The target is LexA, the repressor of the bacterial SOS response to DNA damage, here from Pseudomonadota. Its site includes a stretch of β-strands with exposed hydrophobic side chains, bordered by charged and polar residues.

Target sequence: MLTALERKILNFIGEYLRENGGRSPTLSEIGEGCGVKSVGTIHRYIASIEDKGFLEKARSGWRTLLAPNELPFKGIIAAGKPIEAVEQNESIDLSALLVQPDCFLLKIEGDSMIDSGILDGDLVVIKPAQTASNGQIVVALVDSENASLKEFEKIDNGRRIKLIPHNKRMKAQIYDAGRVEIQGILSSVIRTY

The starting binder, a 63-residue helical miniprotein: GDRERQRLIAEALRLGKRAKDPFIKQALYNVAFLLTEAGGDEDEVARSARTLRKLARAFEAEQ

Structures and outcomes alike are computed, not measured, and each effect comes from comparing predicted interfaces. Every replacement is in the binder, and the starting sequence serves as the first working design.

Here is the call for Arg5→Trp, Arg14→Gln and Thr36→Ile: predicted binding is sharply down. Arg5 forms a salt bridge with target Glu109, and Thr36 lies against target Leu106 and Lys107, hydrogen-bonding to the latter's backbone; Arg14 is peripheral. The variant has no reliable pose, perhaps because it gives up charge and a hydroxyl together.

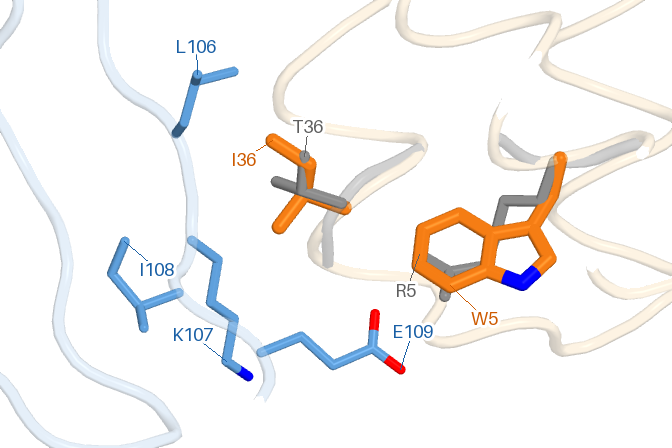
Thr36→Ile and Arg5→Trp near target Leu106, Lys107 and Glu109, with old side chains gray, new ones orange and target residues blue. Here and below, any dashes link polar atoms that lie close in one sampled model; the text goes by what most predictions agree on, which may be fewer bonds.

The design with Arg7→Lys and Leu13→Met is a much weaker predicted hit than the working design. Binder Arg7 only grazes target Glu145, whereas Leu13 rests on target Phe104 and Gln183. No dependable complex emerges; flexible methionine may fill that spot less well than branched leucine.

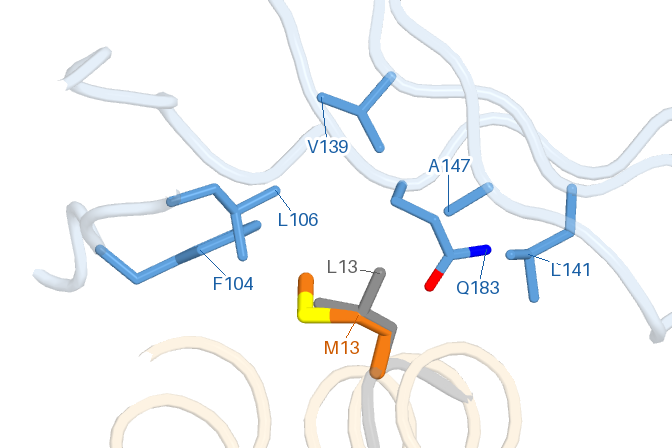
Leu13→Met overlaid on the earlier pose, near target Phe104 and Gln183.

Here's the takeaway for Leu13→Phe and Ala32→Tyr: modelled binding deteriorates greatly. Both introduce rings, one facing target Phe104 and the other at the edge of target Leu106. Crowding is plausible, but the binder's placement becomes too uncertain to tell.

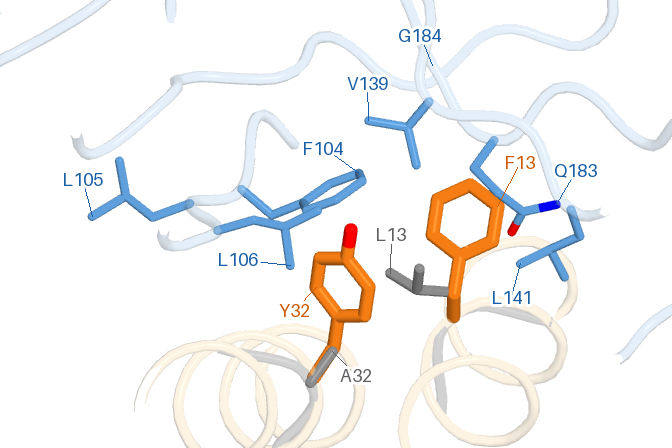
Leu13→Phe and Ala32→Tyr overlaid near target Phe104 and Leu106.

For Phe23→Asp, Arg47→Gln and Ala58→Gln, predicted binding is up. None of the old residues holds a steady contact. Asp23 now pairs with target Arg7 and meets target Phe54 and Leu66. Gln47 lies against target Glu56 and hydrogen-bonds to the backbone of target Lys57, while Gln58 reaches target Lys52. Elsewhere, binder Gln26 gains target Leu66, and binder Lys17 loses its salt bridge to target Glu181. The broader footprint probably explains the gain, and all three replacements enter the working design.

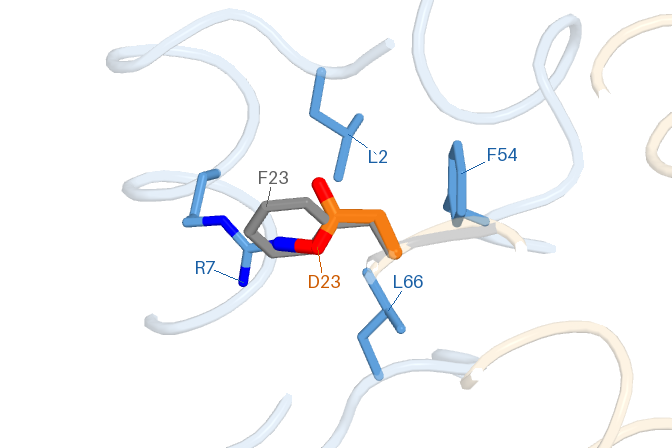
Phe23→Asp near target Arg7, Phe54 and Leu66.

With Ala27→Pro, Tyr29→Lys and Gly39→Arg, the binder is a far weaker predicted hit. Ala27 touches target Phe54, Tyr29 covers target Phe104 and Pro128, and Gly39 skims target Glu109. The model finds no convincing pose. Proline could disrupt helix 2, and lysine lacks the flat ring that suits a hydrophobic patch.

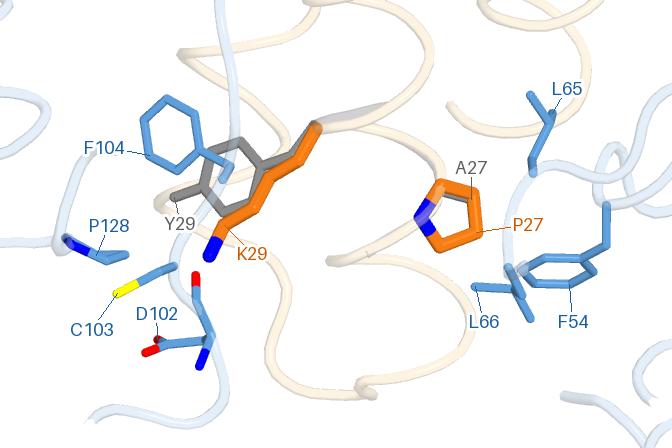
Tyr29→Lys and Ala27→Pro overlaid near target Phe54, Phe104 and Pro128.

The takeaway for Gly16→Ala, Gln26→Arg and Gln58→Ala is that computed binding deteriorates. Gly16 has no lasting contact, but the glutamines rest on target Leu66 and Lys52. The variant cannot be placed confidently; disturbing these recently gained contacts may be the cost.

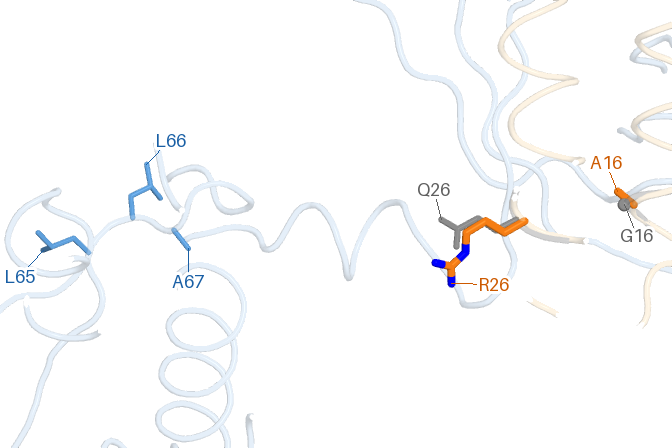
Gln26→Arg and Gly16→Ala, with target Leu65, Leu66 and Ala67.

The call for Lys25→Arg and Tyr29→Leu: predicted binding is steeply down. Lys25 only brushes target Asp102, making the loss of Tyr29 over target Phe104 and Pro128 the likelier cause. The pose is unresolved, which hints that hydrophobicity alone is insufficient there.

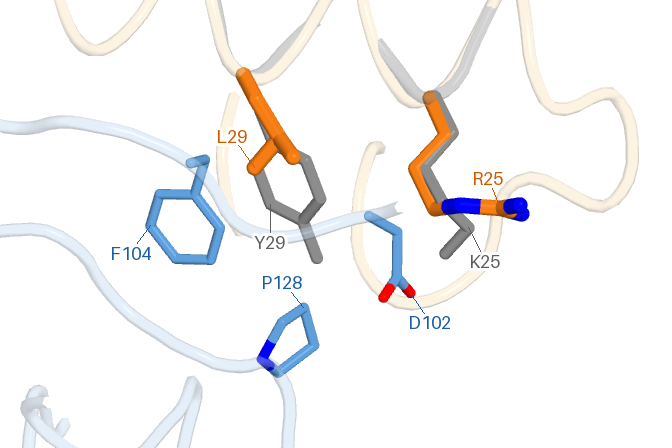
Tyr29→Leu and Lys25→Arg overlaid near target Asp102, Phe104 and Pro128.

The design with Glu11→Gln and Lys17→Ser is a stronger predicted hit. Position 11 makes no steady contact either way. Lys17 hydrogen-bonds to target Gln130 and the backbone of target Ile182, whereas Ser17 only skims target Gln130 and Gln183. These contacts do not explain the gain. Both replacements carry forward.

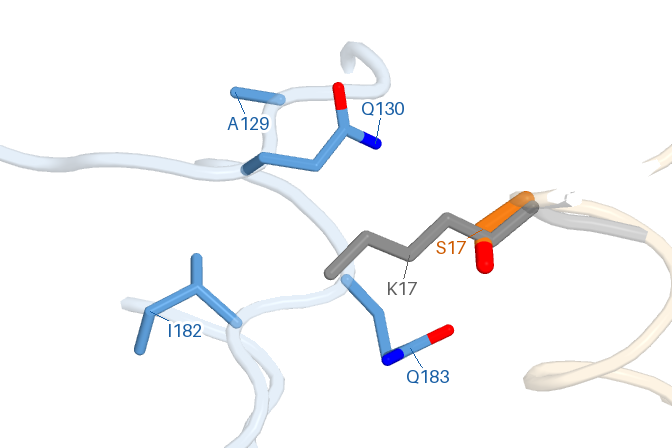
Lys17→Ser near target Gln130, Ile182 and Gln183.

With Leu13→Arg and Gln26→Thr, modelled binding deteriorates severely. Leu13 now sits among target Phe104, Leu106 and Gln183, a largely nonpolar setting where a charge is probably costly. Shorter threonine might also miss target Leu66, though there is no trustworthy pose to check.

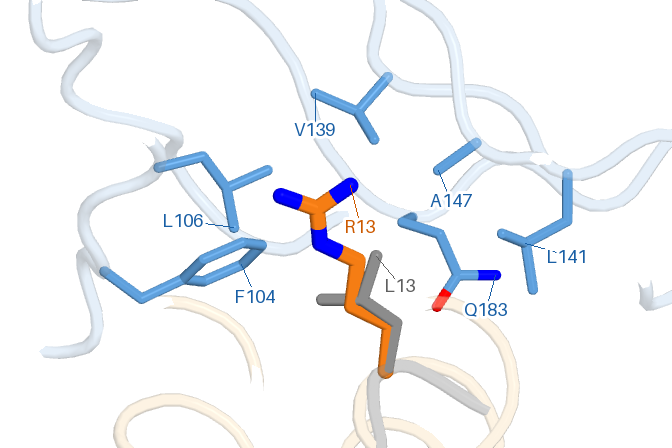
Leu13→Arg overlaid near target Phe104, Leu106 and Gln183.

Here is the call for Ala27→Glu, Ala32→Lys and Thr51→Glu: expected binding is far lower. The alanines face target Phe54 and Leu106, while Thr51 contacts target Gly53 and Leu65 and hydrogen-bonds to target Glu56. No clear complex forms in the model. Charges beside hydrophobic residues, and an acid beside an acid, could all contribute.

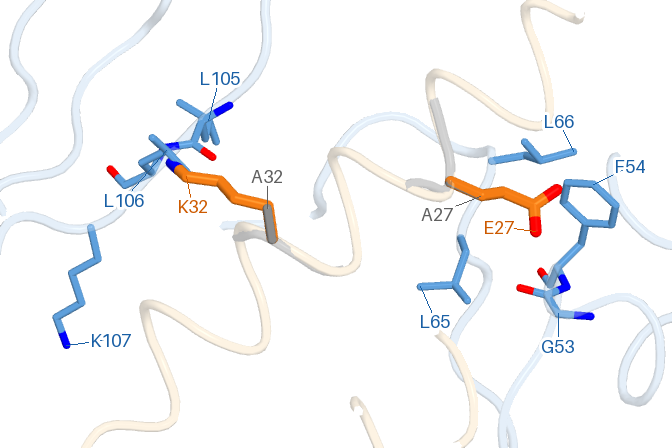
Ala32→Lys and Ala27→Glu overlaid near target Phe54 and Leu106.

The binder with Arg5→Ser, Tyr29→Phe and Glu44→Ala is a much weaker predicted hit. Arg5 and Glu44 form salt bridges with target Glu109 and Arg63, which serine and alanine cannot make. Phenylalanine keeps a ring for target Phe104, but with the pose uncertain and both charges gone, the importance of tyrosine's hydroxyl stays open.

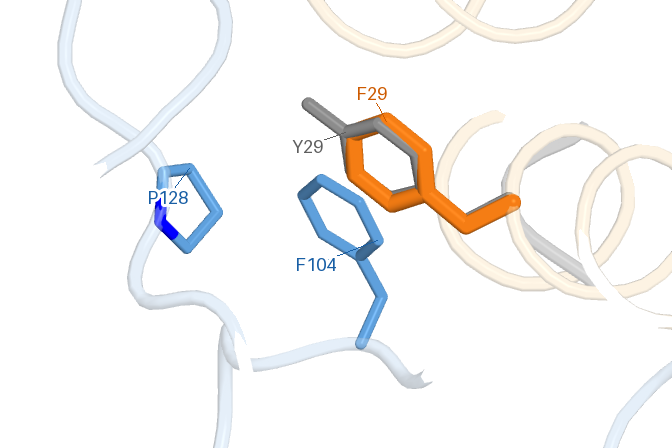
Tyr29→Phe near target Phe104 and Pro128.

The takeaway for Ala10→Val, Asp23→Glu and Ile24→Leu: predicted binding deteriorates. Val10 keeps alanine's contacts with target Leu141 and Glu145 and adds target Ser144 and Asn146. However, Glu23 loses the salt bridge to target Arg7 and the contacts with target Phe54 and Leu66. Leu24 gives up a faint touch, and binder Asn30 loses its hydrogen bond to the backbone of target Leu65. Side-chain length at position 23 seems to matter alongside charge.

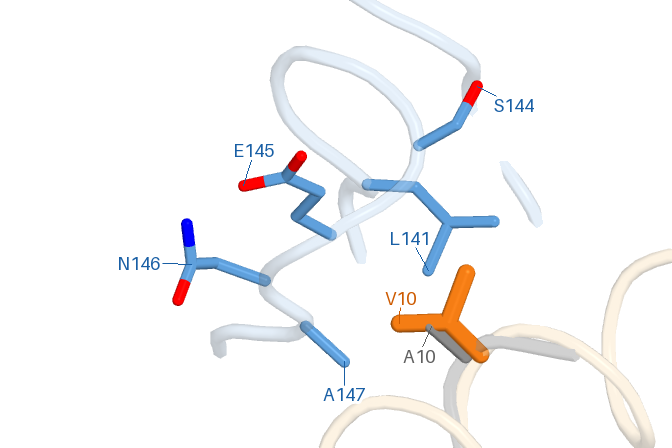
Ala10→Val near target Leu141, Ser144, Glu145 and Asn146.

For Asp2→Gln and Leu34→Phe, computed binding is about flat. Gln2 removes a negative charge near target Glu109 but hardly engages it. Phe34 keeps leucine's contact with target Arg63 and extends to target Leu65. Both look reasonable chemically, yet the working design stays unchanged.

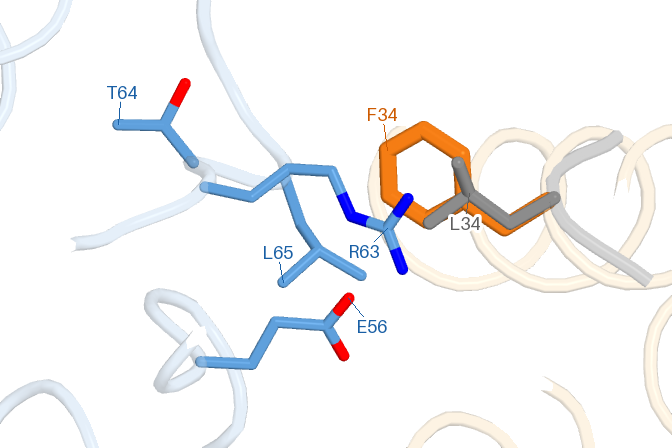
Leu34→Phe near target Arg63 and Leu65.

The design with Phe33→Lys and Arg57→Val is a far weaker predicted hit. Phe33 nestles against target Leu105, Leu106 and Leu123, and Arg57 pairs with target Asp51. The binder has no credible placement, consistent with putting a charge among leucines while removing a salt bridge.

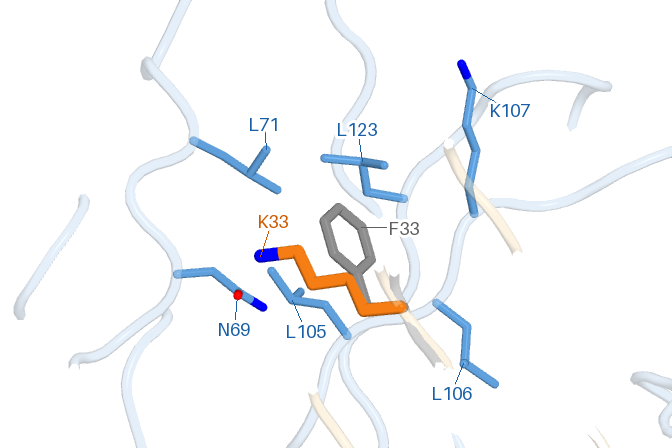
Phe33→Lys overlaid near target Leu105, Leu106 and Leu123.

Here's the takeaway for Gly1→Ser, Asp2→Gln and Leu34→Phe: predicted binding improves. Gln2 now hydrogen-bonds to target Glu109, replacing a like-charge encounter, and Phe34 again spans target Arg63 and Leu65. Binder Gln58 gains hydrogen bonds to the backbone of target Met1 and Lys52 and contact with target Phe54, while binder Glu37 leaves target Lys107. Only Ser1 distinguishes this from the earlier Gln2 and Phe34 design, yet it has no steady contact, so any effect is presumably indirect. All three join the working design.

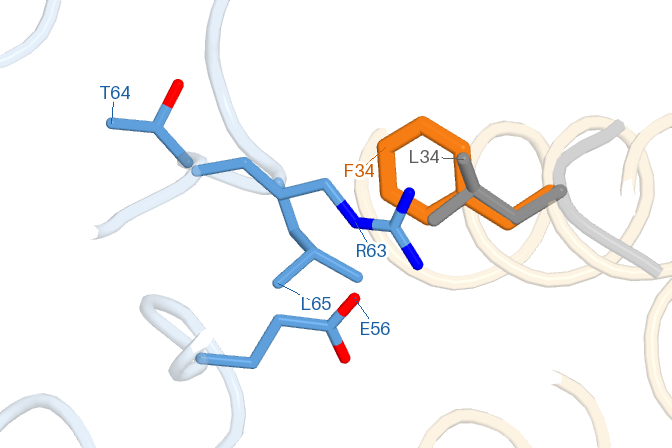
Leu34→Phe with target Glu56, Arg63, Thr64 and Leu65.

The call for Gln26→Asp, Phe33→Met and Gln47→Arg: modelled binding is sharply down. Asp26 scarcely reaches target Leu66, and Met33 keeps target Leu105 but loses Leu106 and Leu123. Arg47 still meets target Glu56 and bonds to the backbone of target Lys57, but brings positive charge close to target Arg63. Binder Gln58 also loses part of its hold, though binder Glu37 regains target Lys107. Thinner packing and repulsion probably combine.

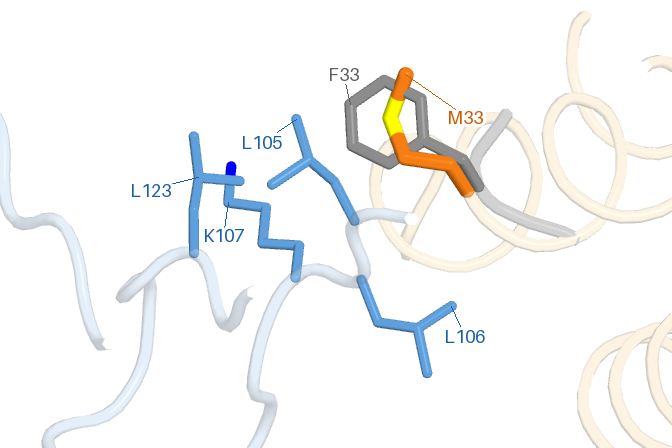
Phe33→Met near target Leu105, Leu106 and Leu123.

With Thr36→Gln, Lys54→Thr and Gln58→Tyr, the binder is a much weaker predicted hit. The old residues all hydrogen-bond to target backbone: Thr36 at Lys107, Lys54 at Glu50, and Gln58 at Met1 and Lys52. Such bonds depend on reach and angle, which may be why the variant has no settled pose.

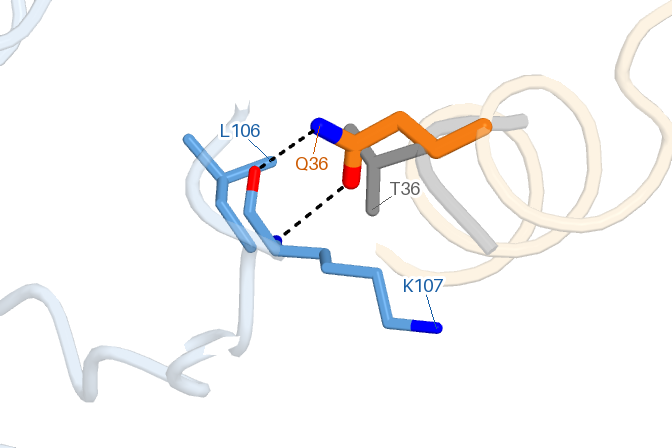
Thr36→Gln near target Leu106 and Lys107.

The best design overall carries Gly1→Ser, Asp2→Gln, Glu11→Gln, Lys17→Ser, Phe23→Asp, Leu34→Phe, Arg47→Gln and Ala58→Gln. Its predicted binding is far better than that of the start, and its modelled interface is confident.

Final sequence: SQRERQRLIAQALRLGSRAKDPDIKQALYNVAFFLTEAGGDEDEVAQSARTLRKLARQFEAEQ

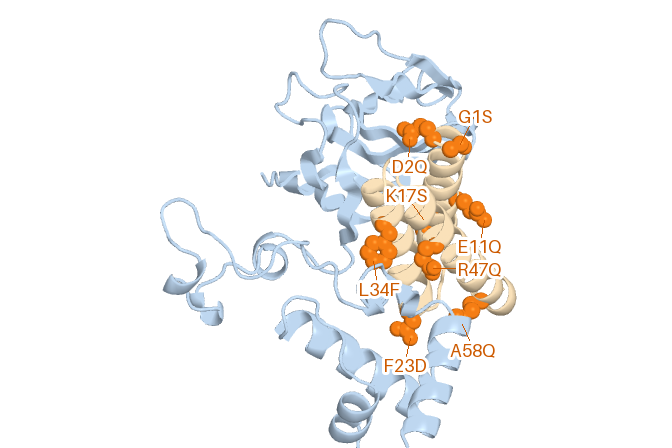
The final complex, with the target pale blue, the binder pale orange and side chains that differ from the start as orange spheres.

The predictions favor a binder that covers LexA's hydrophobic strand residues: leucine at position 13 against target Phe104 and Leu106, tyrosine at 29 over Phe104 and Pro128, and phenylalanine at 33 among Leu105, Leu106 and Leu123. Small alanines at binder positions 27 and 32, phenylalanine at 34 and threonine at 36 fit alongside them.

Around this core, they favor matched charges: binder Arg5 with target Glu109, binder Asp23 with target Arg7, binder Glu44 with target Arg59 and Arg63, and binder Arg57 with target Asp51. Neutral glutamines suit binder positions 2, 26, 47 and 58, while binder Thr51 and Lys54 supply further hydrogen bonds.

They disfavor charges on the hydrophobic patches, reshaped side chains at binder positions 13, 29 and 33, proline within helix 2, a longer acid at 23, and positive charge near target Arg63. Because the replacements come in groups, these preferences for individual positions remain inferences.